The target is a copper-binding protein from bacteria, and the sequence used here may be only one domain of it. The binder is a nanobody, a single antibody domain that reaches its target mainly through three loops: CDR1, CDR2 and CDR3.

Target sequence: MKVNQLSALALAVCLGGFAQGAMAHALKCGDLNVAHPYAMPTLAGSKVGAAYFIAIKNNGKEADQLVGAKSDVASSVEIHEMSLDNNVMKMRAVPEVQLPAGYEVTFKHGQANGYHLMLIDLKKPLKQGDKFPVTLKFNRAGECQADVWVEAPKPDAHKH

Starting binder sequence: QVQLQESGGGLVQAGGSLRLSCAASGSISSLDLMGWYRQAPGKEREFVATIIGFFPMDYADSVKGRFTISRDNAKNTVYLQMNSLKPEDTAVYYCAVNKVTGPGSTDDESYWGQGTQVTVSS

Predicted structure:
């Protein structure tokens, strides 16, 4: 007479490795890891664009700061911070972004607080599939060139 | 100075759609945030969606996949397409422009419309 033994040890680990395509685009800049530089396509006639990273992680033992950026695709590049302040979305230009040792700072598009690069006075529209360089200036790591990929954002509203 | 006028609100059955419009006039830069907010009775005003120039667009989690913000290139007009409406979407919807501030600037300039009522019945 046997007791039900439902010991189905299915160790089929289907990892959700559905990360496709360009997730391998990270840049090392001294002790900094600049993950996945990207920008969104612009409409014809747009004078502004935005560039993002998934994150900037400081793997070093000392703090750093992002203090500037430039690119030939625009007349200037500003560092902007978005924040939700008392339920109102605000945006301001900032002179620098702190990068504490051992921490990761968000530069991606989406909700909540975050930083991005604003491309001001674009010389041409940004088209899907384009790539362009951006020079990042860090106080400690110095100047580093990131290759920014122009790609439409992935839809993240599949579940609803 | 900026002036904003919302339109397109009304009464709609659950599962229905509405399109809100916000006509903006005055000095608006392509760097300024334009967006939609809503306030239900007895609740604080909440963020719904925002657009910068013609990109990037952010949405509140409660409306992702159902609402779409867009902007007319030739006019300073921002739209909110609302699909699959639910009774909990019932609120006054406000259009806003939030001017980008620079380093050393103390201005935090927000301009608001008077709002348009959206009522979703079951």
């Amino acid at each position: 007479m046997k007791v039900n033994q439902l010991s189905a040890l299915a160790l089929a680990v289907c990892l959700g490795g559905f990360a496709q395509g360009a997730m391998a685009h990270a840049l090392k800049c001294g002790d900094l890891n600049v993950a996945h530089p990207y920008a969104m396509p612009t409409l014809a006639g747009s004078k502004v664009g935005a560039a993002y990273f998934i994150a900037i992680k400081n793997n070093g033992k000392e703090a750093d700061q992002l203090v500037g950026a430039k690119s030939d695709v625009a007349s200037s590049v500003e560092i902007h911070e978005m924040s939700l302040d008392n339920n109102v979305m605000k945006m301001r230009a900032v002179p620098e972004v702190q990068l504490p040792a051992g921490y990761e700072v968000t530069f991606k598009h989406g909700q909540a607080n975050g930083y991005h690069l604003m491309l001001i006075d674009l010389k041409k529209p940004l088209k899907q599939g384009d790539k362009f360089p951006v020079t990042l200036k860090f106080n400690r790591a110095g100047e580093c060139q990131a290759d920014v990929w122009v790609e439409a954002p992935k839809p993240d509203a599949h579940k609803h | 100075q900026v002036q904003l006028q919302e339109s397109g609100g009304g009464l709609v059955q659950a599962g229905g759609s509405l399109r809100l419009s916000c006509a903006a006039s005055g000095s608006i830069s392509s760097l300024d945030l334009m967006g939609w907010y809503r306030q239900a009775p007895g609740k604080e005003r909440e963020f719904v969606a925002t657009i910068i120039g013609f990109f990037p667009m952010d949405y509140a989690d409660s409306v992702k996949g159902r609402f779409t913000i867009s902007r007319d290139n030739a006019k300073n007009t921002v739209y909110l397409q609302m699909n699959s409406l639910k009774p909990e979407d019932t609120a006054v919807y406000y259009c806003a422009v939030n001017k980008v501030t620079g380093p050393g600037s103390t201005d935090d300039e927000s301009y608001w419309g008077q709002g348009t009522q959206v009522t979703v019945s079951s």

Residues are numbered sequentially along each chain shown, not by an antibody scheme.

The site is a face of the target built largely from strands. Its centre is the strand running from Val88 to Ala93, where apolar Met89 and Met91 alternate with basic Lys90 and Arg92. Beside it lie more apolar residues, including Val48, Ala50, Leu84 and Met118, and acidic Asp85. Loops at the edge supply Leu43, Ser46, Asn87 and Gly110.

In the starting complex, the binder's Leu31 and Leu33 (CDR1) cover Val48, Met118 and the central strand. Phe54 and Phe55 (CDR2) reach the region around Met40, Leu43 and Ala50. In CDR3, Thr101 pairs backbone to backbone with target Met91 and Ala93, while Asp108 forms a salt bridge with Lys90.

All structures and all effects on binding described here are computed by a prediction model; none has been measured in a laboratory. Each variant carries one or two changes to the incumbent, the best design so far, and replaces it only if predicted to bind better.

### Variant 1: F55S and V100P

The changes are F55S in CDR2 and V100P in CDR3. Together they make a poorer predicted binder, so the incumbent stays. Phe55 rests against target Met40 and Ala50; Ser55 only grazes Met40 and Pro41. Pro100 keeps Val100's contact with Met91. A likely reason is that small, polar serine covers less of this apolar patch, though the pair cannot be separated.

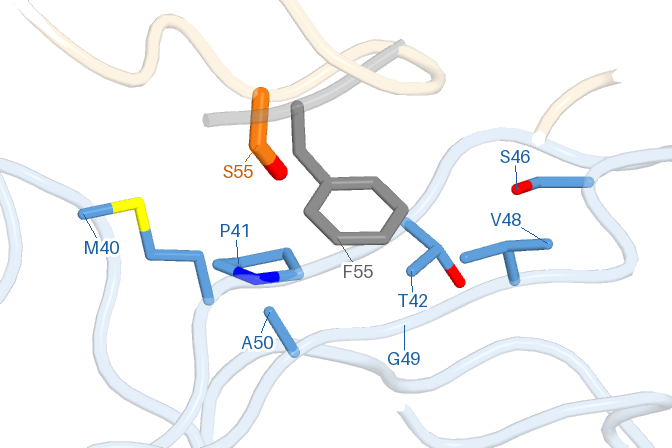
F55S, with the old side chain in gray, the new one in orange and target residues in blue, including Met40, Val48 and Ala50. Throughout, dashed lines are the polar contacts of just the one model drawn; only those that persist from model to model count as bonds in the text.

### Variant 2: S30M and L33W

Both changes, S30M and L33W, fall in CDR1. Predicted binding is greatly reduced, and the incumbent is kept. Ser30 merely brushes target Val48, whereas Leu33 sits centrally against Met89, Lys90 and Met91. The model places neither Met30 nor Trp33 reliably, so there are no new contacts to interpret. Tryptophan's bulk may be too much for leucine's place, but S30M could also contribute.

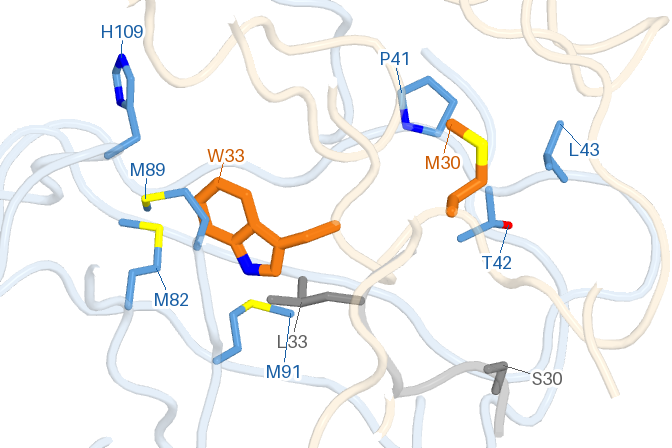
S30M and L33W, shown near target Met82, Met89 and Met91.

### Variant 3: V100P and G102L

Two CDR3 positions change here, V100P and G102L. The variant underperforms the incumbent in silico and is set aside. Pro100 has only a light touch on target Met91, where Val100 has a fuller contact, and Leu102 finds no lasting partner. Neighbouring Thr101 loses its backbone hydrogen bond with Ala93. Asp58 gains contacts with Ala112, and Met57 a backbone bond with Gly110, but these do not make up the difference. Loss of strand pairing is a plausible reason; which change causes it is unclear.

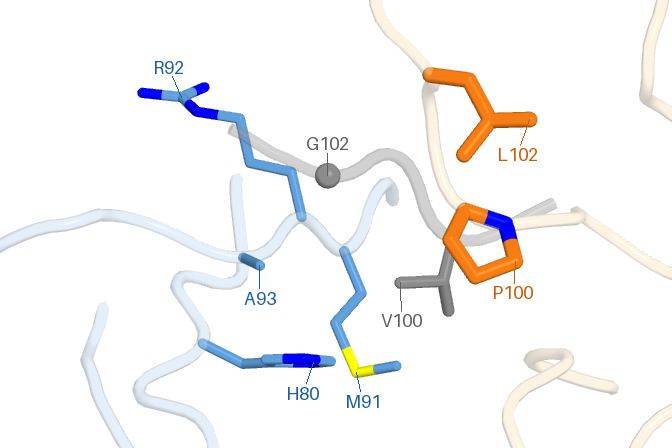
V100P and G102L beside target His80, Met91, Arg92 and Ala93.

### Variant 4: L31F and L33K

CDR1 changes at two positions, L31F and L33K. Predicted affinity decreases sharply, leaving the incumbent in place. Leu31 covers target Val48, Met118 and Ile120, and Leu33 covers Met89, Lys90 and Met91. Neither replacement is placed with confidence. The positive charge of Lys33 probably suits an apolar position beside Lys90 badly, but the effect of Phe31 is not isolated.

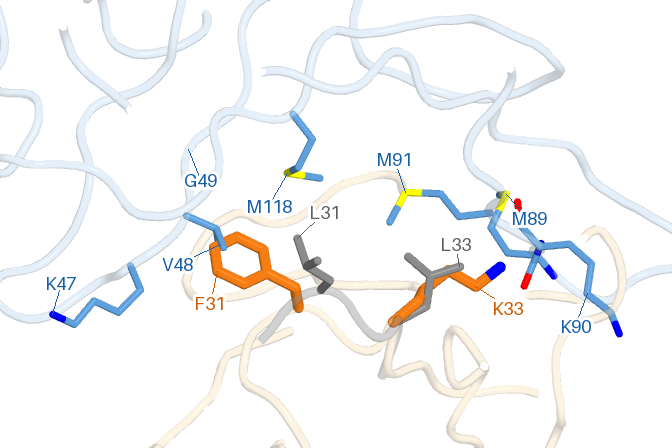
L31F and L33K, with the variant laid onto the incumbent's pose near target Val48, Met89, Lys90 and Met118.

### Variant 5: P56K and G102A

This variant combines P56K in CDR2 with G102A in CDR3. Predicted binding is essentially unchanged, and the incumbent is retained. Pro56 has no lasting target contact; Lys56 lies along Tyr52 and His116. Ala102 touches Ala93 as lightly as Gly102 does. Leu33 also gains Met82 and Thr101 gains Arg92, while Asp58 loses Gly110. The gains and the loss may roughly cancel, but the contacts alone do not settle it.

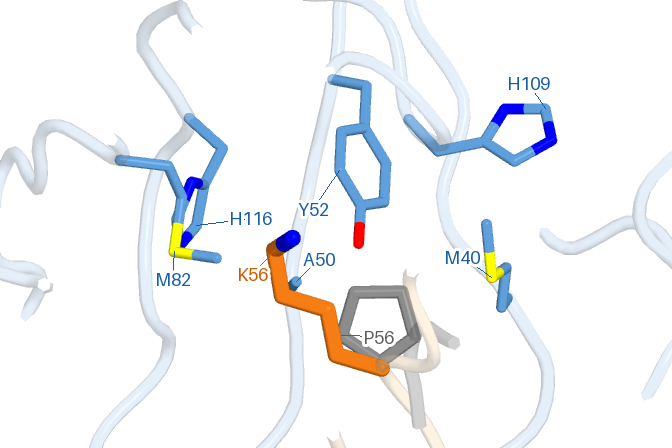
P56K near target Tyr52, His116 and neighbouring residues.

### Variant 6: S110R

The single change is S110R, late in CDR3. It is computed to be strongly unfavorable, so the incumbent remains. The side chain of Ser110 hydrogen-bonds to target Lys90. Arg110 has no dependable placement in the model. Since arginine and Lys90 are both positively charged, repulsion is a reasonable explanation, with arginine's greater size a possible added burden.

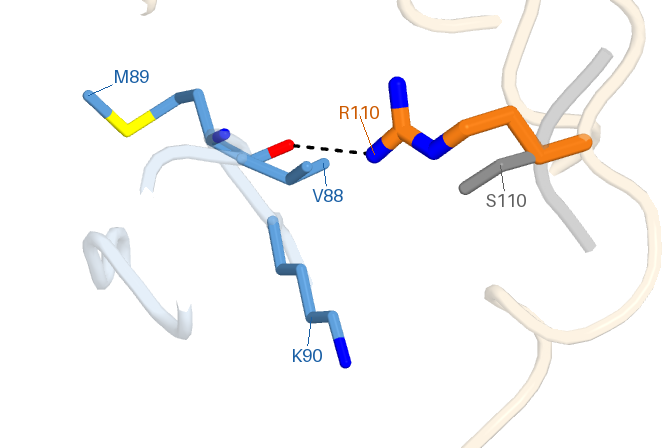
S110R beside target Val88, Met89 and Lys90.

### Variant 7: F55K

Here CDR2 carries one change, F55K. The variant is a poorer predicted binder than the incumbent, which is not replaced. Lys55 still lies against target Met40 but gives up Phe55's contact with Ala50. Elsewhere Val100 gains Arg92, Asp58 loses Gly110, and Asp108 no longer sits close to the like-charged Asp85. The likeliest cost is placing a charged side chain on a mostly apolar patch.

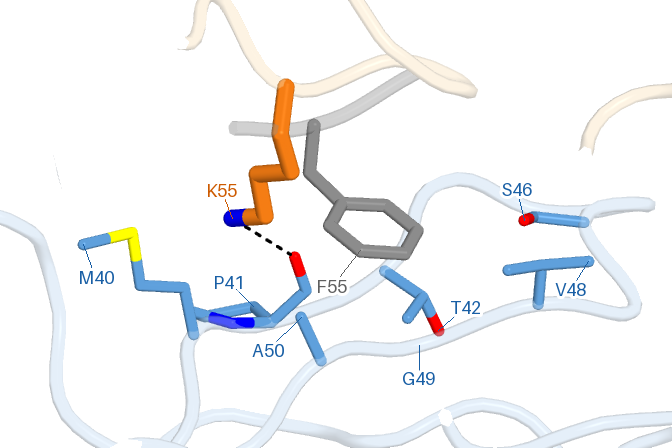
F55K over target Met40, Val48, Ala50 and nearby residues.

### Variant 8: S30Y and N98D

The changes are S30Y in CDR1 and N98D in CDR3. Despite several new contacts, predicted binding is reduced and the incumbent stands. Tyr30 lies against target Lys47 and Val48 and hydrogen-bonds to Asp121. Asp98 forms a salt bridge with Lys90, but Asn98's side-chain hydrogen bond to the backbone of Met89 is gone. Thr101 also loses its backbone bond with Met91, and Leu33 its contact with Met91. Weaker hold on the central strand may outweigh the new salt bridge, though neither change is tested alone.

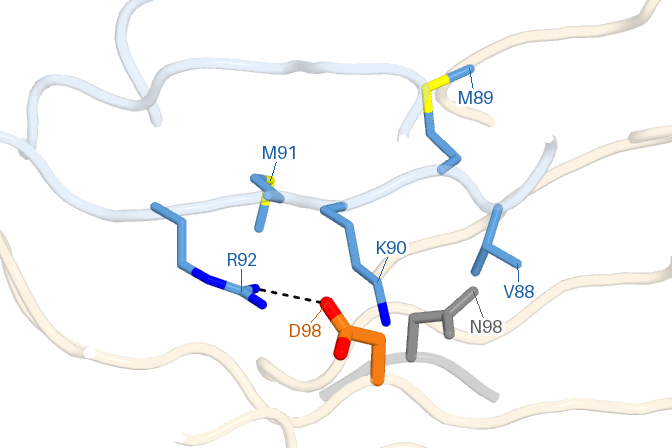
N98D along the target strand from Val88 to Arg92.

### Variant 9: V100Y and G102P

CDR3 again takes two changes, V100Y and G102P. This variant outperforms the incumbent in silico and becomes the new incumbent. Val100 touches only target Met91; Tyr100 hydrogen-bonds to Glu78 and lies against His80 and Ala93. Pro102 gives up Gly102's faint contact with Ala93. Asp58 gains contacts with Met89 and the backbone of Ala112, and Thr101 gains Arg92. Tyrosine, both aromatic and polar, plausibly suits this mixed surface, but the contribution of Pro102 remains unknown.

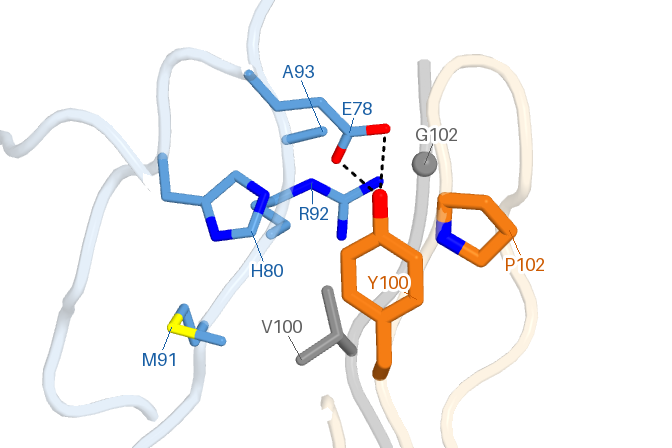
V100Y and G102P near target Glu78, His80, Met91, Arg92 and Ala93.

### Variant 10: F54S and Y100W

Starting from the new incumbent, this variant pairs F54S in CDR2 with Y100W in CDR3. It is a far poorer predicted binder and is not carried forward. Ser54 still reaches target Leu43 and Ser46. Trp100 only skims Glu78, His80 and Ala93, without Tyr100's hydrogen bond to Glu78. Thr101 loses its backbone bond with Ala93 and its contact with Arg92. Tryptophan lacks tyrosine's hydroxyl, which may matter here; the share due to F54S is unknown.

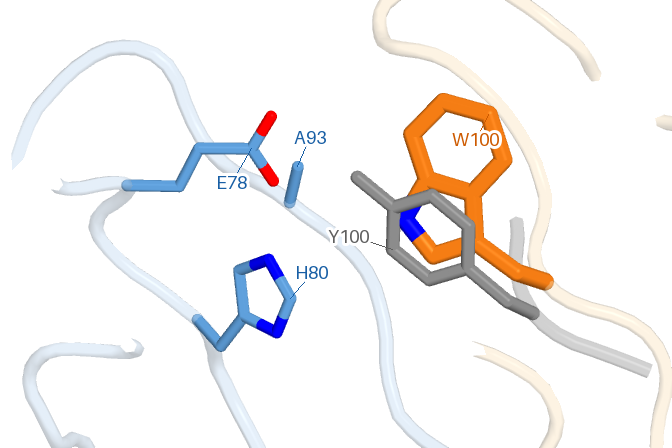
Y100W beside target Glu78, His80 and Ala93.

### Variant 11: L33F and S110R

L33F in CDR1 joins S110R in CDR3. Predicted affinity decreases, and the incumbent holds its place. Phe33 keeps all of Leu33's contacts with target Met89, Lys90 and Met91. Arg110 rests against Val88 but exchanges Ser110's hydrogen bond to Lys90 for a nearby like charge. Asn98 loses its bond to the Met89 backbone, and Tyr100 its contact with Ala93. Charge repulsion at Lys90 is a likely part of the cost, though L33F may add to it.

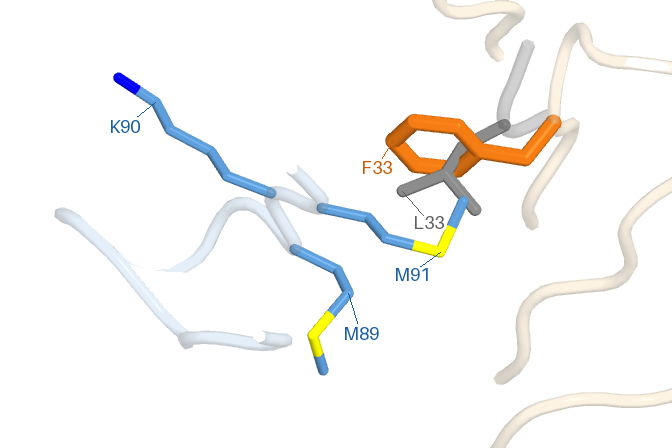
L33F against target Met89, Lys90 and Met91.

### Variant 12: L31S

One CDR1 residue changes, L31S. The variant is computed to be unfavorable, and the incumbent continues. Leu31 lies firmly against target Val48, Met118 and Ile120. Ser31 makes only slight contact with Val48, Met91 and Ile120, and Asp58 loses Met89. The simplest inference is that a small polar side chain cannot replace leucine's apolar surface here.

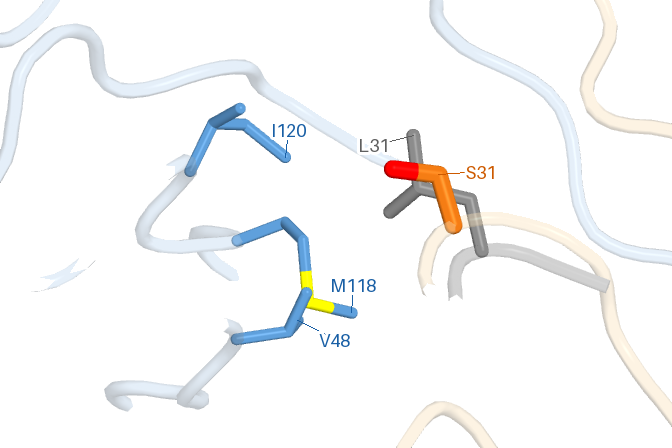
L31S near target Val48, Met118 and Ile120.

### Variant 13: N98Y

The only change is N98Y, early in CDR3. Predicted binding is greatly reduced, so the incumbent is kept. Tyr98 gains contacts with target Lys90 and Met91 and a hydrogen bond to Arg92, but loses Asn98's bond to the Met89 backbone. Other contacts shift too: Leu33 loses Met91, Tyr100 loses Ala93, and Asp58 loses its bond to the Ala112 backbone. Tyrosine is much larger than asparagine, and its bulk may force these rearrangements.

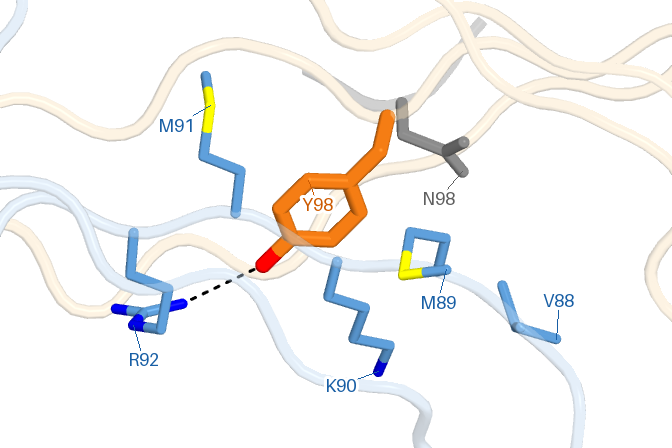
N98Y along the target strand from Val88 to Arg92.

### Variant 14: D108N

In CDR3, D108N removes a negative charge. Predicted binding is unchanged within any meaningful difference, and the incumbent is retained. Asp108 has a salt bridge with target Lys90 but also sits near like-charged Asp85. Asn108 replaces the salt bridge with hydrogen bonds to Lys90, from both its side chain and its backbone. Losing an attraction and a repulsion together may explain the balance.

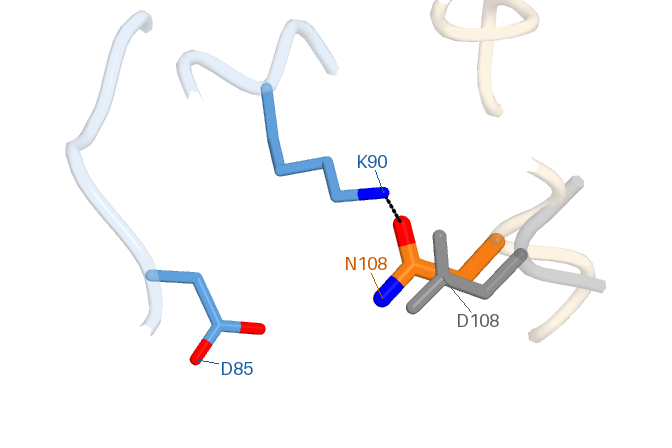
D108N between target Asp85 and Lys90.

### Variant 15: D58I

A single CDR2 change, D58I, swaps an acid for an apolar residue. It is a better predicted binder and becomes the incumbent. Asp58 touches target Met89 and Gly110 and hydrogen-bonds to the Ala112 backbone; Ile58 keeps only the Gly110 contact. Elsewhere, Leu31 gains Met91, Ile52 exchanges Met118 for Met82, and Tyr100 adds a hydrogen bond to His80. The local contact list does not explain the gain, but an uncharged side chain plausibly suits these largely apolar surroundings better.

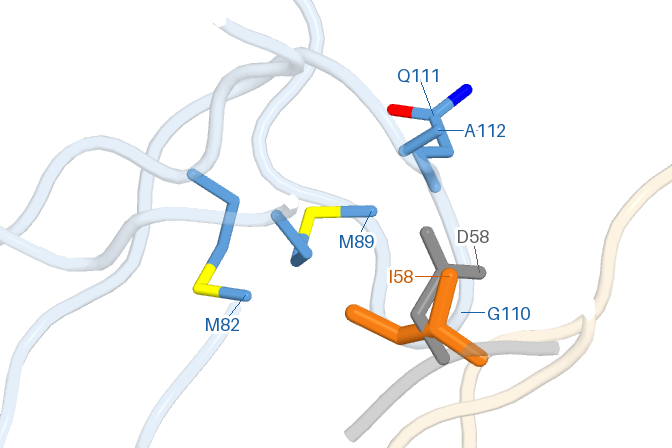
D58I near target Met82, Met89, Gly110, Gln111 and Ala112.

### Variant 16: S30I and F55G

This variant joins S30I in CDR1 to F55G in CDR2. Its predicted binding is improved, so it takes over as the incumbent. Ile30 makes only light contact with target Ser46 and Val48. Gly55 gives up Phe55's contact with Met40, yet neighbouring Phe54 leaves Leu43 and settles on Val48, Gly49 and Ala50. Removing one bulky side chain may give the other room to settle, although the part played by S30I is not isolated.

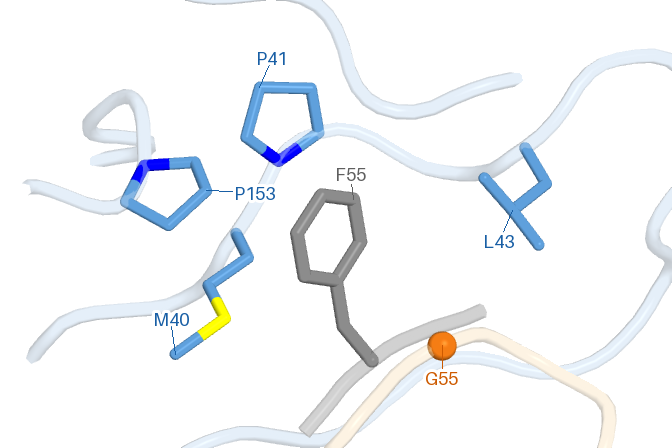
F55G near target Met40, Pro41, Leu43 and Pro153.

### Variant 17: I52Y and T101E

The changes are I52Y in CDR2 and T101E in CDR3. The pair underperforms in silico, and the incumbent remains. Tyr52 keeps Ile52's contact with target Met91 and adds Met82 and His116, including a hydrogen bond to His116. Glu101 stays against Arg92 and paired with Ala93, but its backbone bond with Met91 is lost. Tyr100 also loses its hydrogen bond to His80. Weaker strand pairing may outweigh the additions; the two changes cannot be told apart.

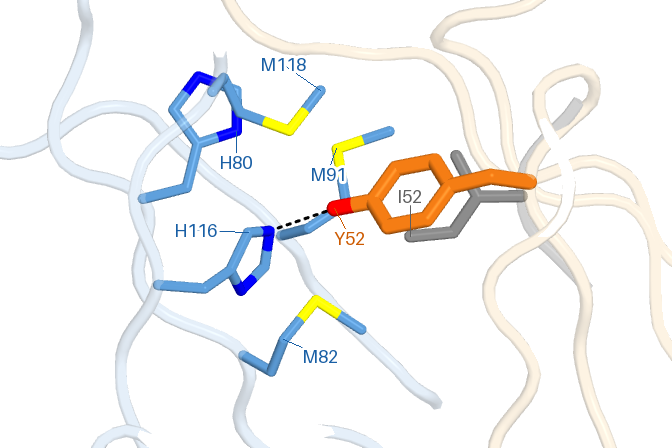
I52Y near target His80, Met82, Met91, His116 and Met118.

### The final design

The best design overall is the one from variant 16. It carries S30I, F55G, D58I, V100Y and G102P, and is a far better predicted binder than the start.

Final binder sequence: QVQLQESGGGLVQAGGSLRLSCAASGSISILDLMGWYRQAPGKEREFVATIIGFGPMIYADSVKGRFTISRDNAKNTVYLQMNSLKPEDTAVYYCAVNKYTPPGSTDDESYWGQGTQVTVSS

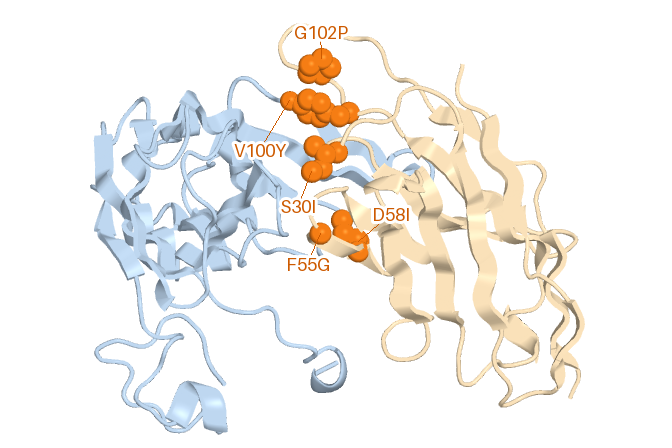
The whole final complex, with the target in pale blue, the binder in pale orange and the changed side chains as orange spheres.

### What this target wants from a binder

The predictions favor an apolar centre. Leu31 and Leu33 cover target Met118 and the Met89–Met91 stretch, with Ile52, Phe54 and Ile58 alongside. Serine at 31 is unfavorable on its own. At 33, lysine and tryptophan appear only in much poorer pairs, while phenylalanine keeps the contacts but is never tested alone. At 58, isoleucine is favored over aspartate.

They also favor keeping CDR3 paired with the target strand through the backbone of Thr101. At 100, tyrosine meets both the polar and apolar parts of the surface around Glu78, His80 and Ala93; proline and tryptophan occur only in poorer pairs. Asn98 is best left alone: tyrosine is strongly unfavorable, and aspartate belongs to a poorer pair, although Asn98 is not among the confident contacts of the final complex.

Near Lys90, position 110 suits a small polar residue, and arginine should be avoided. Position 108 accepts aspartate or asparagine about equally. At 55, lysine is unfavorable, while glycine succeeds alongside S30I, perhaps by freeing Phe54.

The broader lesson is that more contacts do not guarantee better predicted binding. What the predictions favor is apolar cover, intact strand pairing and no added positive charge beside Lys90.